Interviewer: The target is a thioredoxin-dependent peroxiredoxin from Chloroflexota: MVLNLGDKAPDFNLKSTDGSNISLDSLKGNKTILYFYPKDDTPGCTIEACEFRDSNEELQKLNVTVLGVSPDDEESHQQFTNKFGLNFPLLADPGAELAKTYGAWGERERQGKIIVGILRTTFAIDENGYISNIWPKVSPEGHAKEIIDWVKEN

The starting nanobody, numbered sequentially like the target, is: QVQLVETGGGLVQPGGSLRLSCTASGFTFSDFFMRWVRQAPGKGLEWLSGINKYGDEKTYADSVKGRFTISRDNAKNTLYLQMNSLQPDDTAVYFCAAFGIGRKKKRGIPSIREYWGQGTQVTVSS

Computed backbone of the complex, before any changes:
Amino acid sequence: MVLNLGDKAPDFNLKSTDGSNISLDSLKGNKTILYFYPKDDTPGCTIEACEFRDSNEELQKLNVTVLGVSPDDEESHQQFTNKFGLNFPLLADPGAELAKTYGAWGERERQGKIIVGILRTTFAIDENGYISNIWPKVSPEGHAKEIIDWVKEN
Amino acid sequence: QVQLVETGGGLVQPGGSLRLSCTASGFTFSDFFMRWVRQAPGKGLEWLSGINKYGDEKTYADSVKGRFTISRDNAKNTLYLQMNSLQPDDTAVYFCAAFGIGRKKKRGIPSIREYWGQGTQVTVSS
């Protein structure tokens, strides 16, 4: 599925790190940064999560909620959160169903083979639940700064 | 324990103004984003306006931009909505809501915390 700017963000209701569910409806009224990453406690995903952790107070001042999404389960998200002191929720996306709906899932080449999996992708969702920006093929380093700069201009 | 109490609703003629207040207790008001939301008869919830923890970043739905002004006084734990140029379509129950992300304990798992008031009726009618 390909989302465009101005599209209504696909609904979700997923289990967060604390065991409770977070839905798109509960996030309306805030800007939301929903970022998809492949797997807890891997080098790129850790850099990305830690940079969002370090930027989270500034983003909250701008009325922005940050949520990470991966296929990992609640227990894995709790371990990842505790290990690195993450201060925002992670959503469990079993089978990568939400990633597929958002278009953060696809084919890539690795060592001469085609593999299918999570594509590191970030979505901005406005206060009314509409897609306001998309960052495909995210490089973890510097991404949180990129988000802050974009939020301040938009 | 946690309470958000809206006041200032009532009956007003078209073109009139009202100021809503929302007084918070049972939580640290200055740590929360605050919102105004309304529900017109027979309709769903409509988000109207939001304000950050410090009161210096404010957002508005297109339907109320230019007519409504959100503000907060963290010393009084109170959120405000100044509503000008009211029209019959503004008739609704108006709710105050608080939204925050944080930990229950120093090293606890982060969660979303959301609190709602009971609402105050605003009626715009001749």

Designer: All structures and effects on binding here come from a predictive model, not from laboratory measurement.

Interviewer: What happens with Y54V in the binder's CDR2 and F99Y in its CDR3?

Designer: That mutant is a poorer predicted binder, so the starting sequence remains the working design. Originally, Y54 rests against target K61, and F99 against target L27 and N30. Valine shortens the first side chain and tyrosine adds a hydroxyl to the second. Either could spoil the fit, but the model cannot place this mutant reliably.

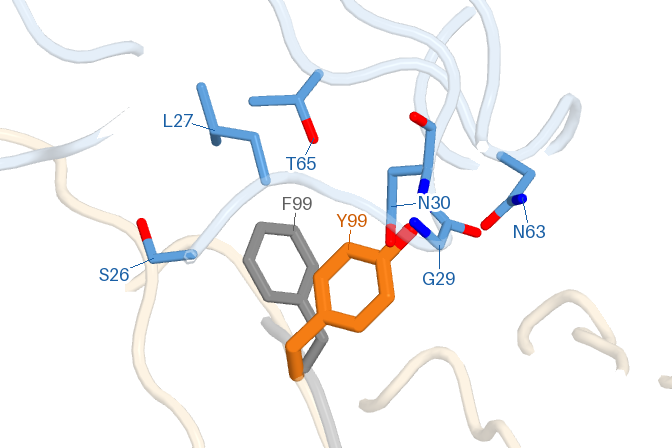
F99Y is overlaid on the earlier design's pose near target L27, N30 and T65, with the old side chain gray, the new one orange and target residues blue. Throughout, dashed lines are the polar contacts of just the one model drawn; the text counts only contacts that most of the models share.

Interviewer: What about I109L and S111A, both in CDR3?

Designer: Predicted affinity increases, and both enter the working design. Leucine touches target T17, D18 and Q78 just as isoleucine does, and alanine keeps serine's contact with target D18. These unchanged partners don't explain the gain, and neither substitution can be credited alone.

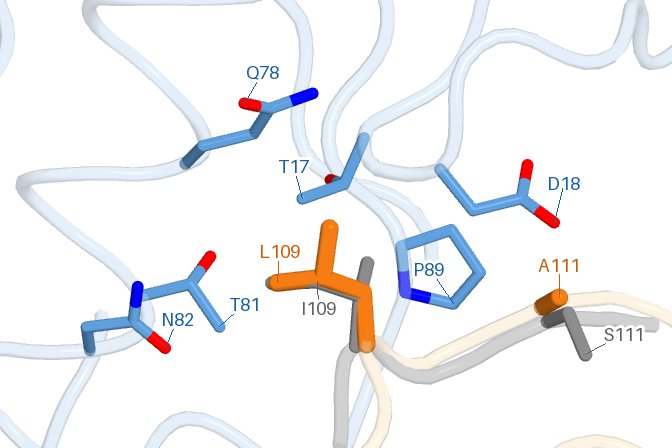
I109L and S111A are shown with target T17, D18, Q78 and T81.

Interviewer: And I101L with P110S, in the same loop?

Designer: They are predicted to diminish binding sharply and are dropped. In the working design, I101 meets target T65 and P89, while P110 lies against target N87 and F88. The mutant has no dependable pose. Losing proline's rigid ring may loosen the loop, though leucine's different branching could also matter.

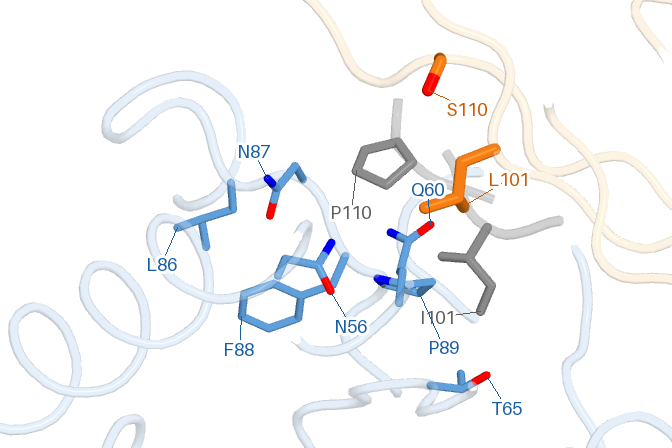
P110S and I101L are overlaid on the earlier pose beside target T65, N87, F88 and P89.

Interviewer: How does G102V in CDR3 fare?

Designer: It makes a better predicted binder and is kept. Neither glycine nor valine holds a lasting contact with the target. Elsewhere, binder E57 now touches target L62 and binder R113 forms a salt bridge with target D18, while binder I101 loses its packing against target T65. Valine restricts the backbone more than glycine, so it may act indirectly through the loop's shape.

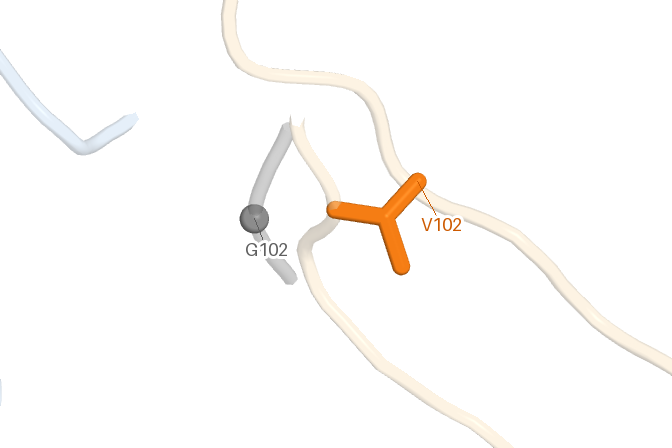
G102V is shown with no target residue close enough to draw.

Interviewer: What does E57Y do in the binder's CDR2?

Designer: It is predicted to boost binding, so it carries forward. Glutamate touches target L62 and hydrogen bonds through its backbone to target N63. Tyrosine gives up that bond but lies against both residues. Its broad ring probably suits the leucine's nonpolar surface better than a charged side chain does.

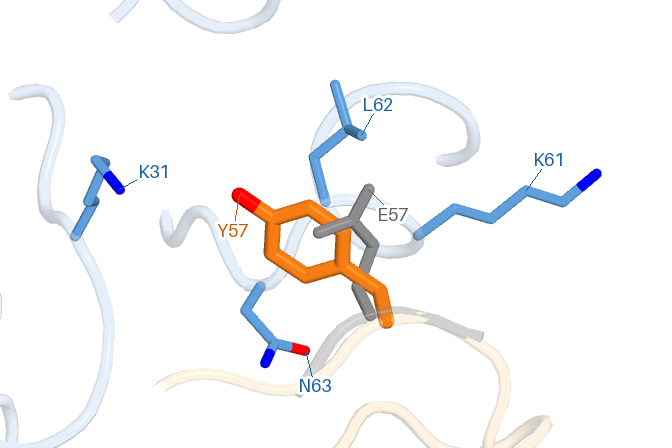
Binder E57Y appears beside target K61, L62 and N63.

Interviewer: Suppose CDR1 takes F33R and R35Q.

Designer: The mutant is more likely to bind, by the model, and becomes the working design. Where F33 simply leans on target N30, arginine hydrogen bonds to target N30, Q60 and T65 and to the backbone of N63 and V64. Q35 retains the contacts with target G29 and N30 but loses the bonds to the backbone of S26 and K28. Binder W47 also gains a bond to the backbone of target G29, and binder F99 reaches target T65. Arginine's hydrogen bond donors plausibly suit the polar patch facing position 33, although the two substitutions aren't separated.

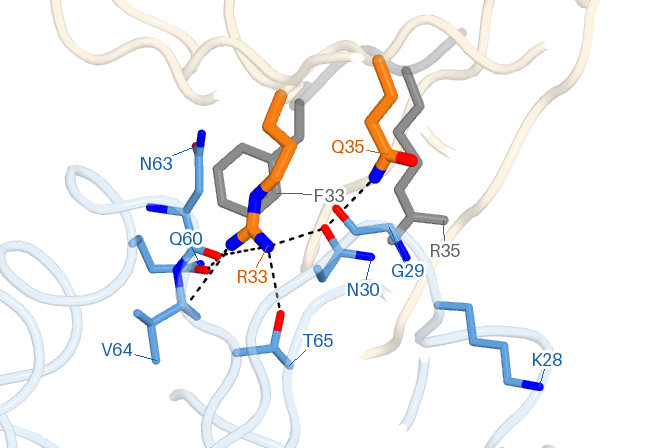
F33R and R35Q are shown among target G29, N30, Q60, N63, V64 and T65.

Interviewer: What comes of Y54W with F99S?

Designer: Predicted affinity decreases steeply, and neither stays. Tryptophan preserves tyrosine's contact with target K61. Serine hydrogen bonds to target N30 but forfeits phenylalanine's packing across L27, N30 and T65. That lost surface is a plausible cause, though tryptophan may contribute.

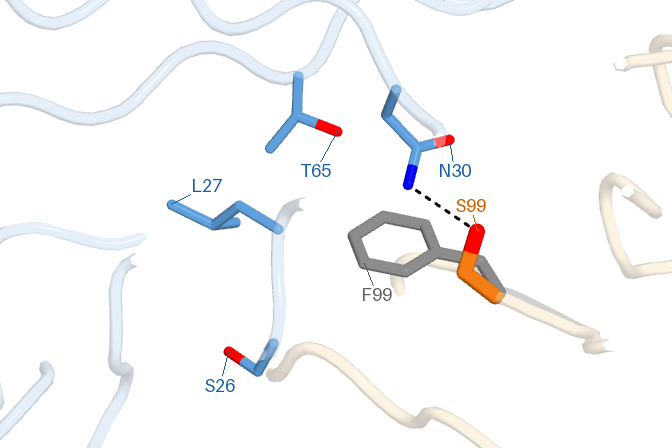
F99S is drawn with target S26, L27, N30 and T65.

Interviewer: How about R33S, F99L and V102L together?

Designer: This is a much poorer predicted binder, so the working design stands. No trustworthy pose emerges. Serine is presumably too short to reproduce R33's hydrogen bonds, and leucine lacks F99's flat ring, but their effects can't be separated from that of V102L.

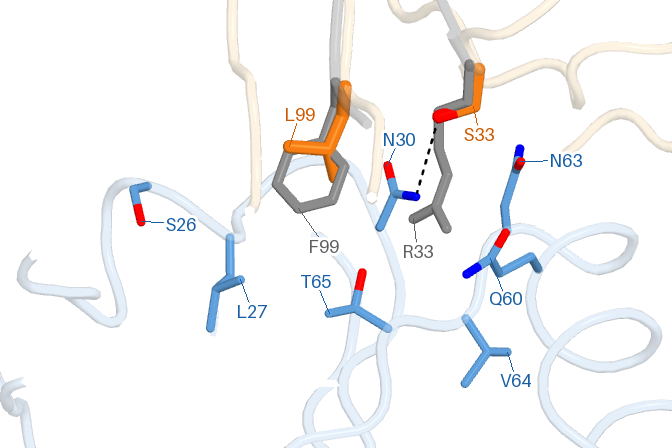
R33S and F99L appear near target L27, N30, Q60, N63 and T65.

Interviewer: And R33Y with Y57T?

Designer: By the model, binding becomes far less likely, and the pair is discarded. Y33 touches target N63 but makes none of arginine's hydrogen bonds. T57 bonds to the backbone of target K61 instead of covering L62 and N63. The new contacts seem a poor exchange for the polar network and the aromatic packing.

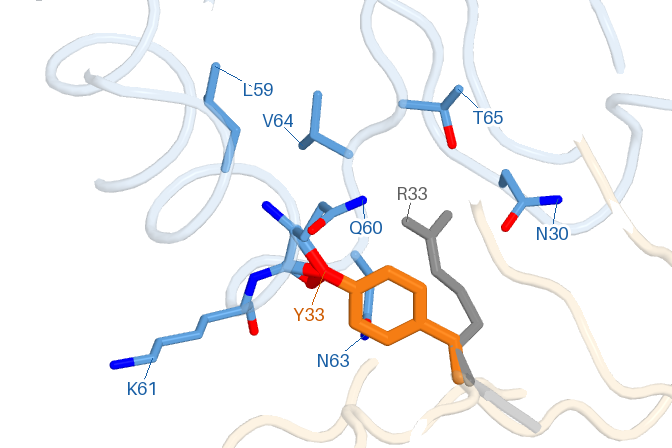
R33Y is shown with target N30, Q60, N63, V64 and T65.

Interviewer: What if R33I comes with I101W?

Designer: A large decrease in affinity is predicted, so neither is adopted. Isoleucine's side chain cannot donate R33's hydrogen bonds. I101 only grazes target Q60, T65, N87 and P89, yet that need not mean there is room for tryptophan. Without a reliable pose, both explanations are tentative.

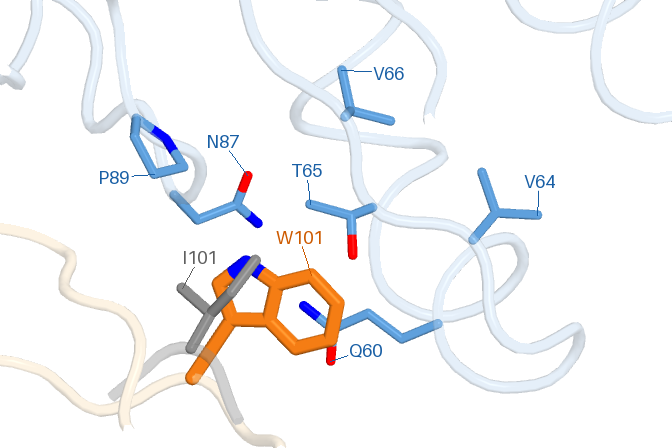
I101W is drawn beside target Q60, T65, N87 and P89.

Interviewer: What about I51Y and N52D in CDR2, plus I101S?

Designer: They are predicted to diminish binding greatly and are left behind. Beforehand, I51 just brushes target N63 and I101 makes only glancing contacts, whereas N52 rests on target K61, bonds to its backbone, and uses its own backbone to bond to target N63. Aspartate lacks asparagine's side-chain donor, which could cost the K61 bond, but the mutant's placement is too uncertain to tell.

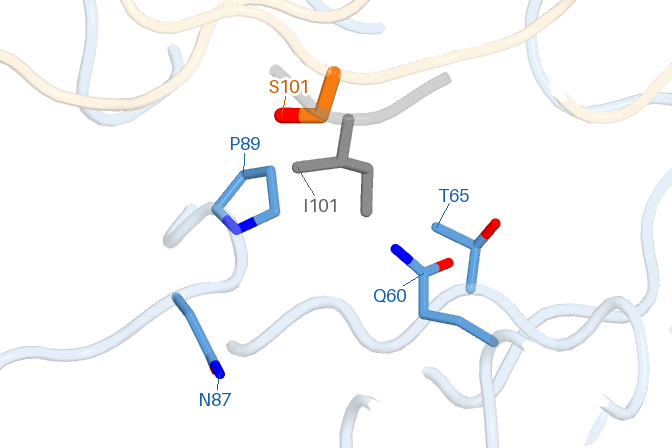
I101S is overlaid on the earlier pose near target Q60, T65, N87 and P89.

Interviewer: How does the binder respond to K53H, F99E and P110V?

Designer: It is far less likely to bind, by the model, and the working design is unchanged. There, K53 in CDR2 forms a salt bridge with target E57, F99 covers target L27, N30 and T65, and P110 meets target N87, F88 and P89. The mutant finds no convincing pose. A weakened charge pair, a carboxylate beside leucine and a looser loop are all possible causes.

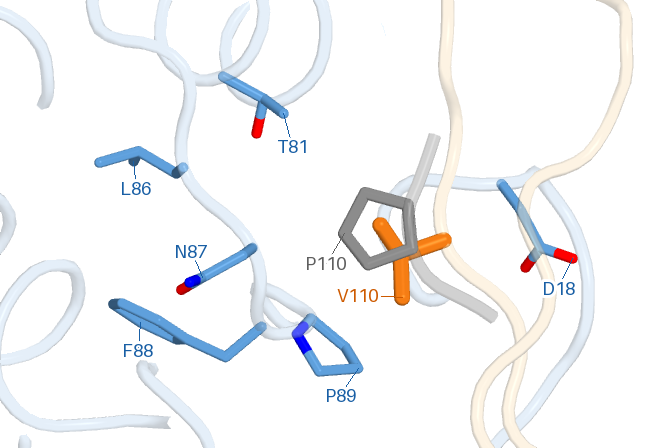
P110V is overlaid on the earlier pose beside target N87, F88 and P89.

Interviewer: What does F99L do alone?

Designer: Predicted affinity decreases, so phenylalanine stays. Leucine still touches target N30 but no longer reaches L27 or T65. This isolated substitution suggests that being hydrophobic isn't enough here, and that the ring's shape and reach matter.

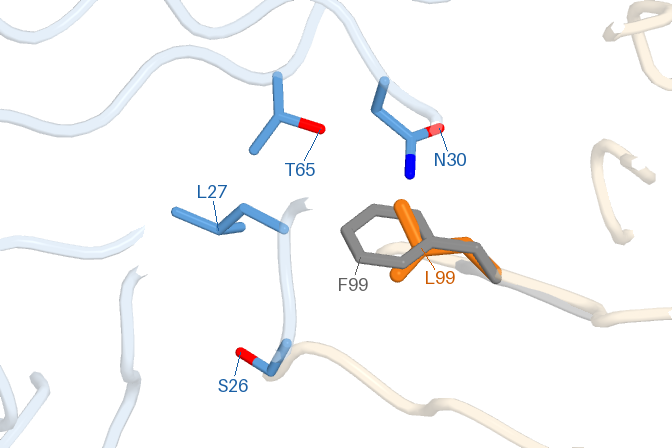
F99L appears with target S26, L27, N30 and T65.

Interviewer: And the reversions Q35R and L109I, with E114N in CDR3?

Designer: Together they give a better predicted binder, and all three are kept. R35 still touches target G29 and trades glutamine's bond with target N30 for one to the backbone of K28. I109 meets the same target residues as leucine: T17, D18, Q78 and T81. Where E114 only skims target S26, asparagine bonds to its backbone, and binder R103 also settles against target N87. Offering donors to the target's backbone may help, but no substitution is isolated.

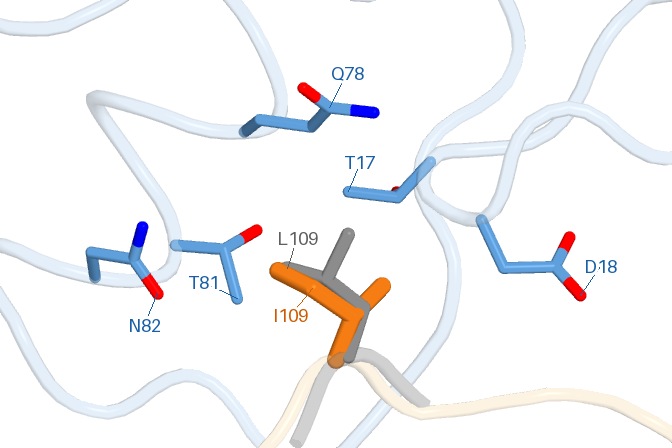
L109I is shown beside target T17, D18, Q78 and T81.

Interviewer: What happens with R35S and, in CDR2, G50E?

Designer: Predicted affinity decreases markedly, and both are rejected. Serine loses arginine's bond to the backbone of target K28 and scarcely reaches G29. E50 presses on target N63, which glycine hardly contacts, but brings its negative charge close to target E127. Binder R33 also loses its bond to target Q60. Repulsion and lost hydrogen bonds may both contribute.

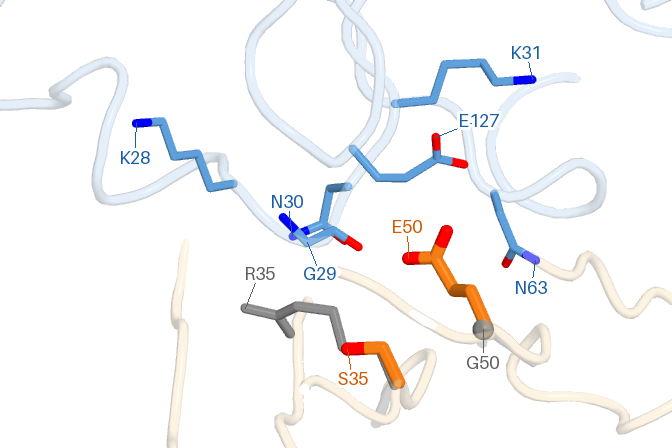
G50E and R35S are drawn with target K28, G29, N63 and E127.

Interviewer: Which design comes out best overall?

Designer: The working design with F33R, E57Y, G102V, S111A and E114N is a far better predicted binder than the start, and its interface is confidently modelled. Its sequence is: QVQLVETGGGLVQPGGSLRLSCTASGFTFSDFRMRWVRQAPGKGLEWLSGINKYGDYKTYADSVKGRFTISRDNAKNTLYLQMNSLQPDDTAVYFCAAFGIVRKKKRGIPAIRNYWGQGTQVTVSS

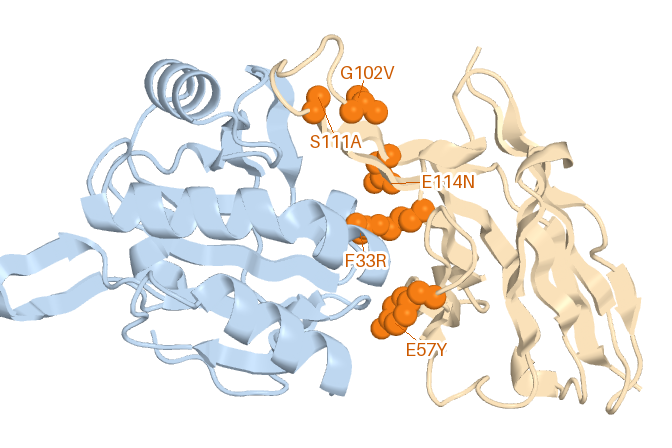
The whole final complex shows the target in pale blue, the binder in pale orange and the side chains that differ from the start as orange spheres.

Interviewer: So what does this target want from a binder?

Designer: The predictions favor hydrogen bond donors facing its polar side chains and exposed backbone. Binder R33 is the hub, reaching target N30, Q60 and N63 through T65, while binder R35, N52 and N114 bond to the backbone of target K28, K61 and S26, respectively. Binder K53 supplies a positive charge for target E57.

They also favor aromatic rings, with binder F99 over target L27, N30 and T65, and binder Y57 on target L62 and N63. In CDR3, the nonpolar stretch from I109 to I112 provides further packing, and V102 may help shape the loop.

They argue against replacing F99 with leucine. More tentatively, because these substitutions come in combinations, they discourage other replacements of F99, removing R33 or P110, altering I101, and placing a negative charge near target E127.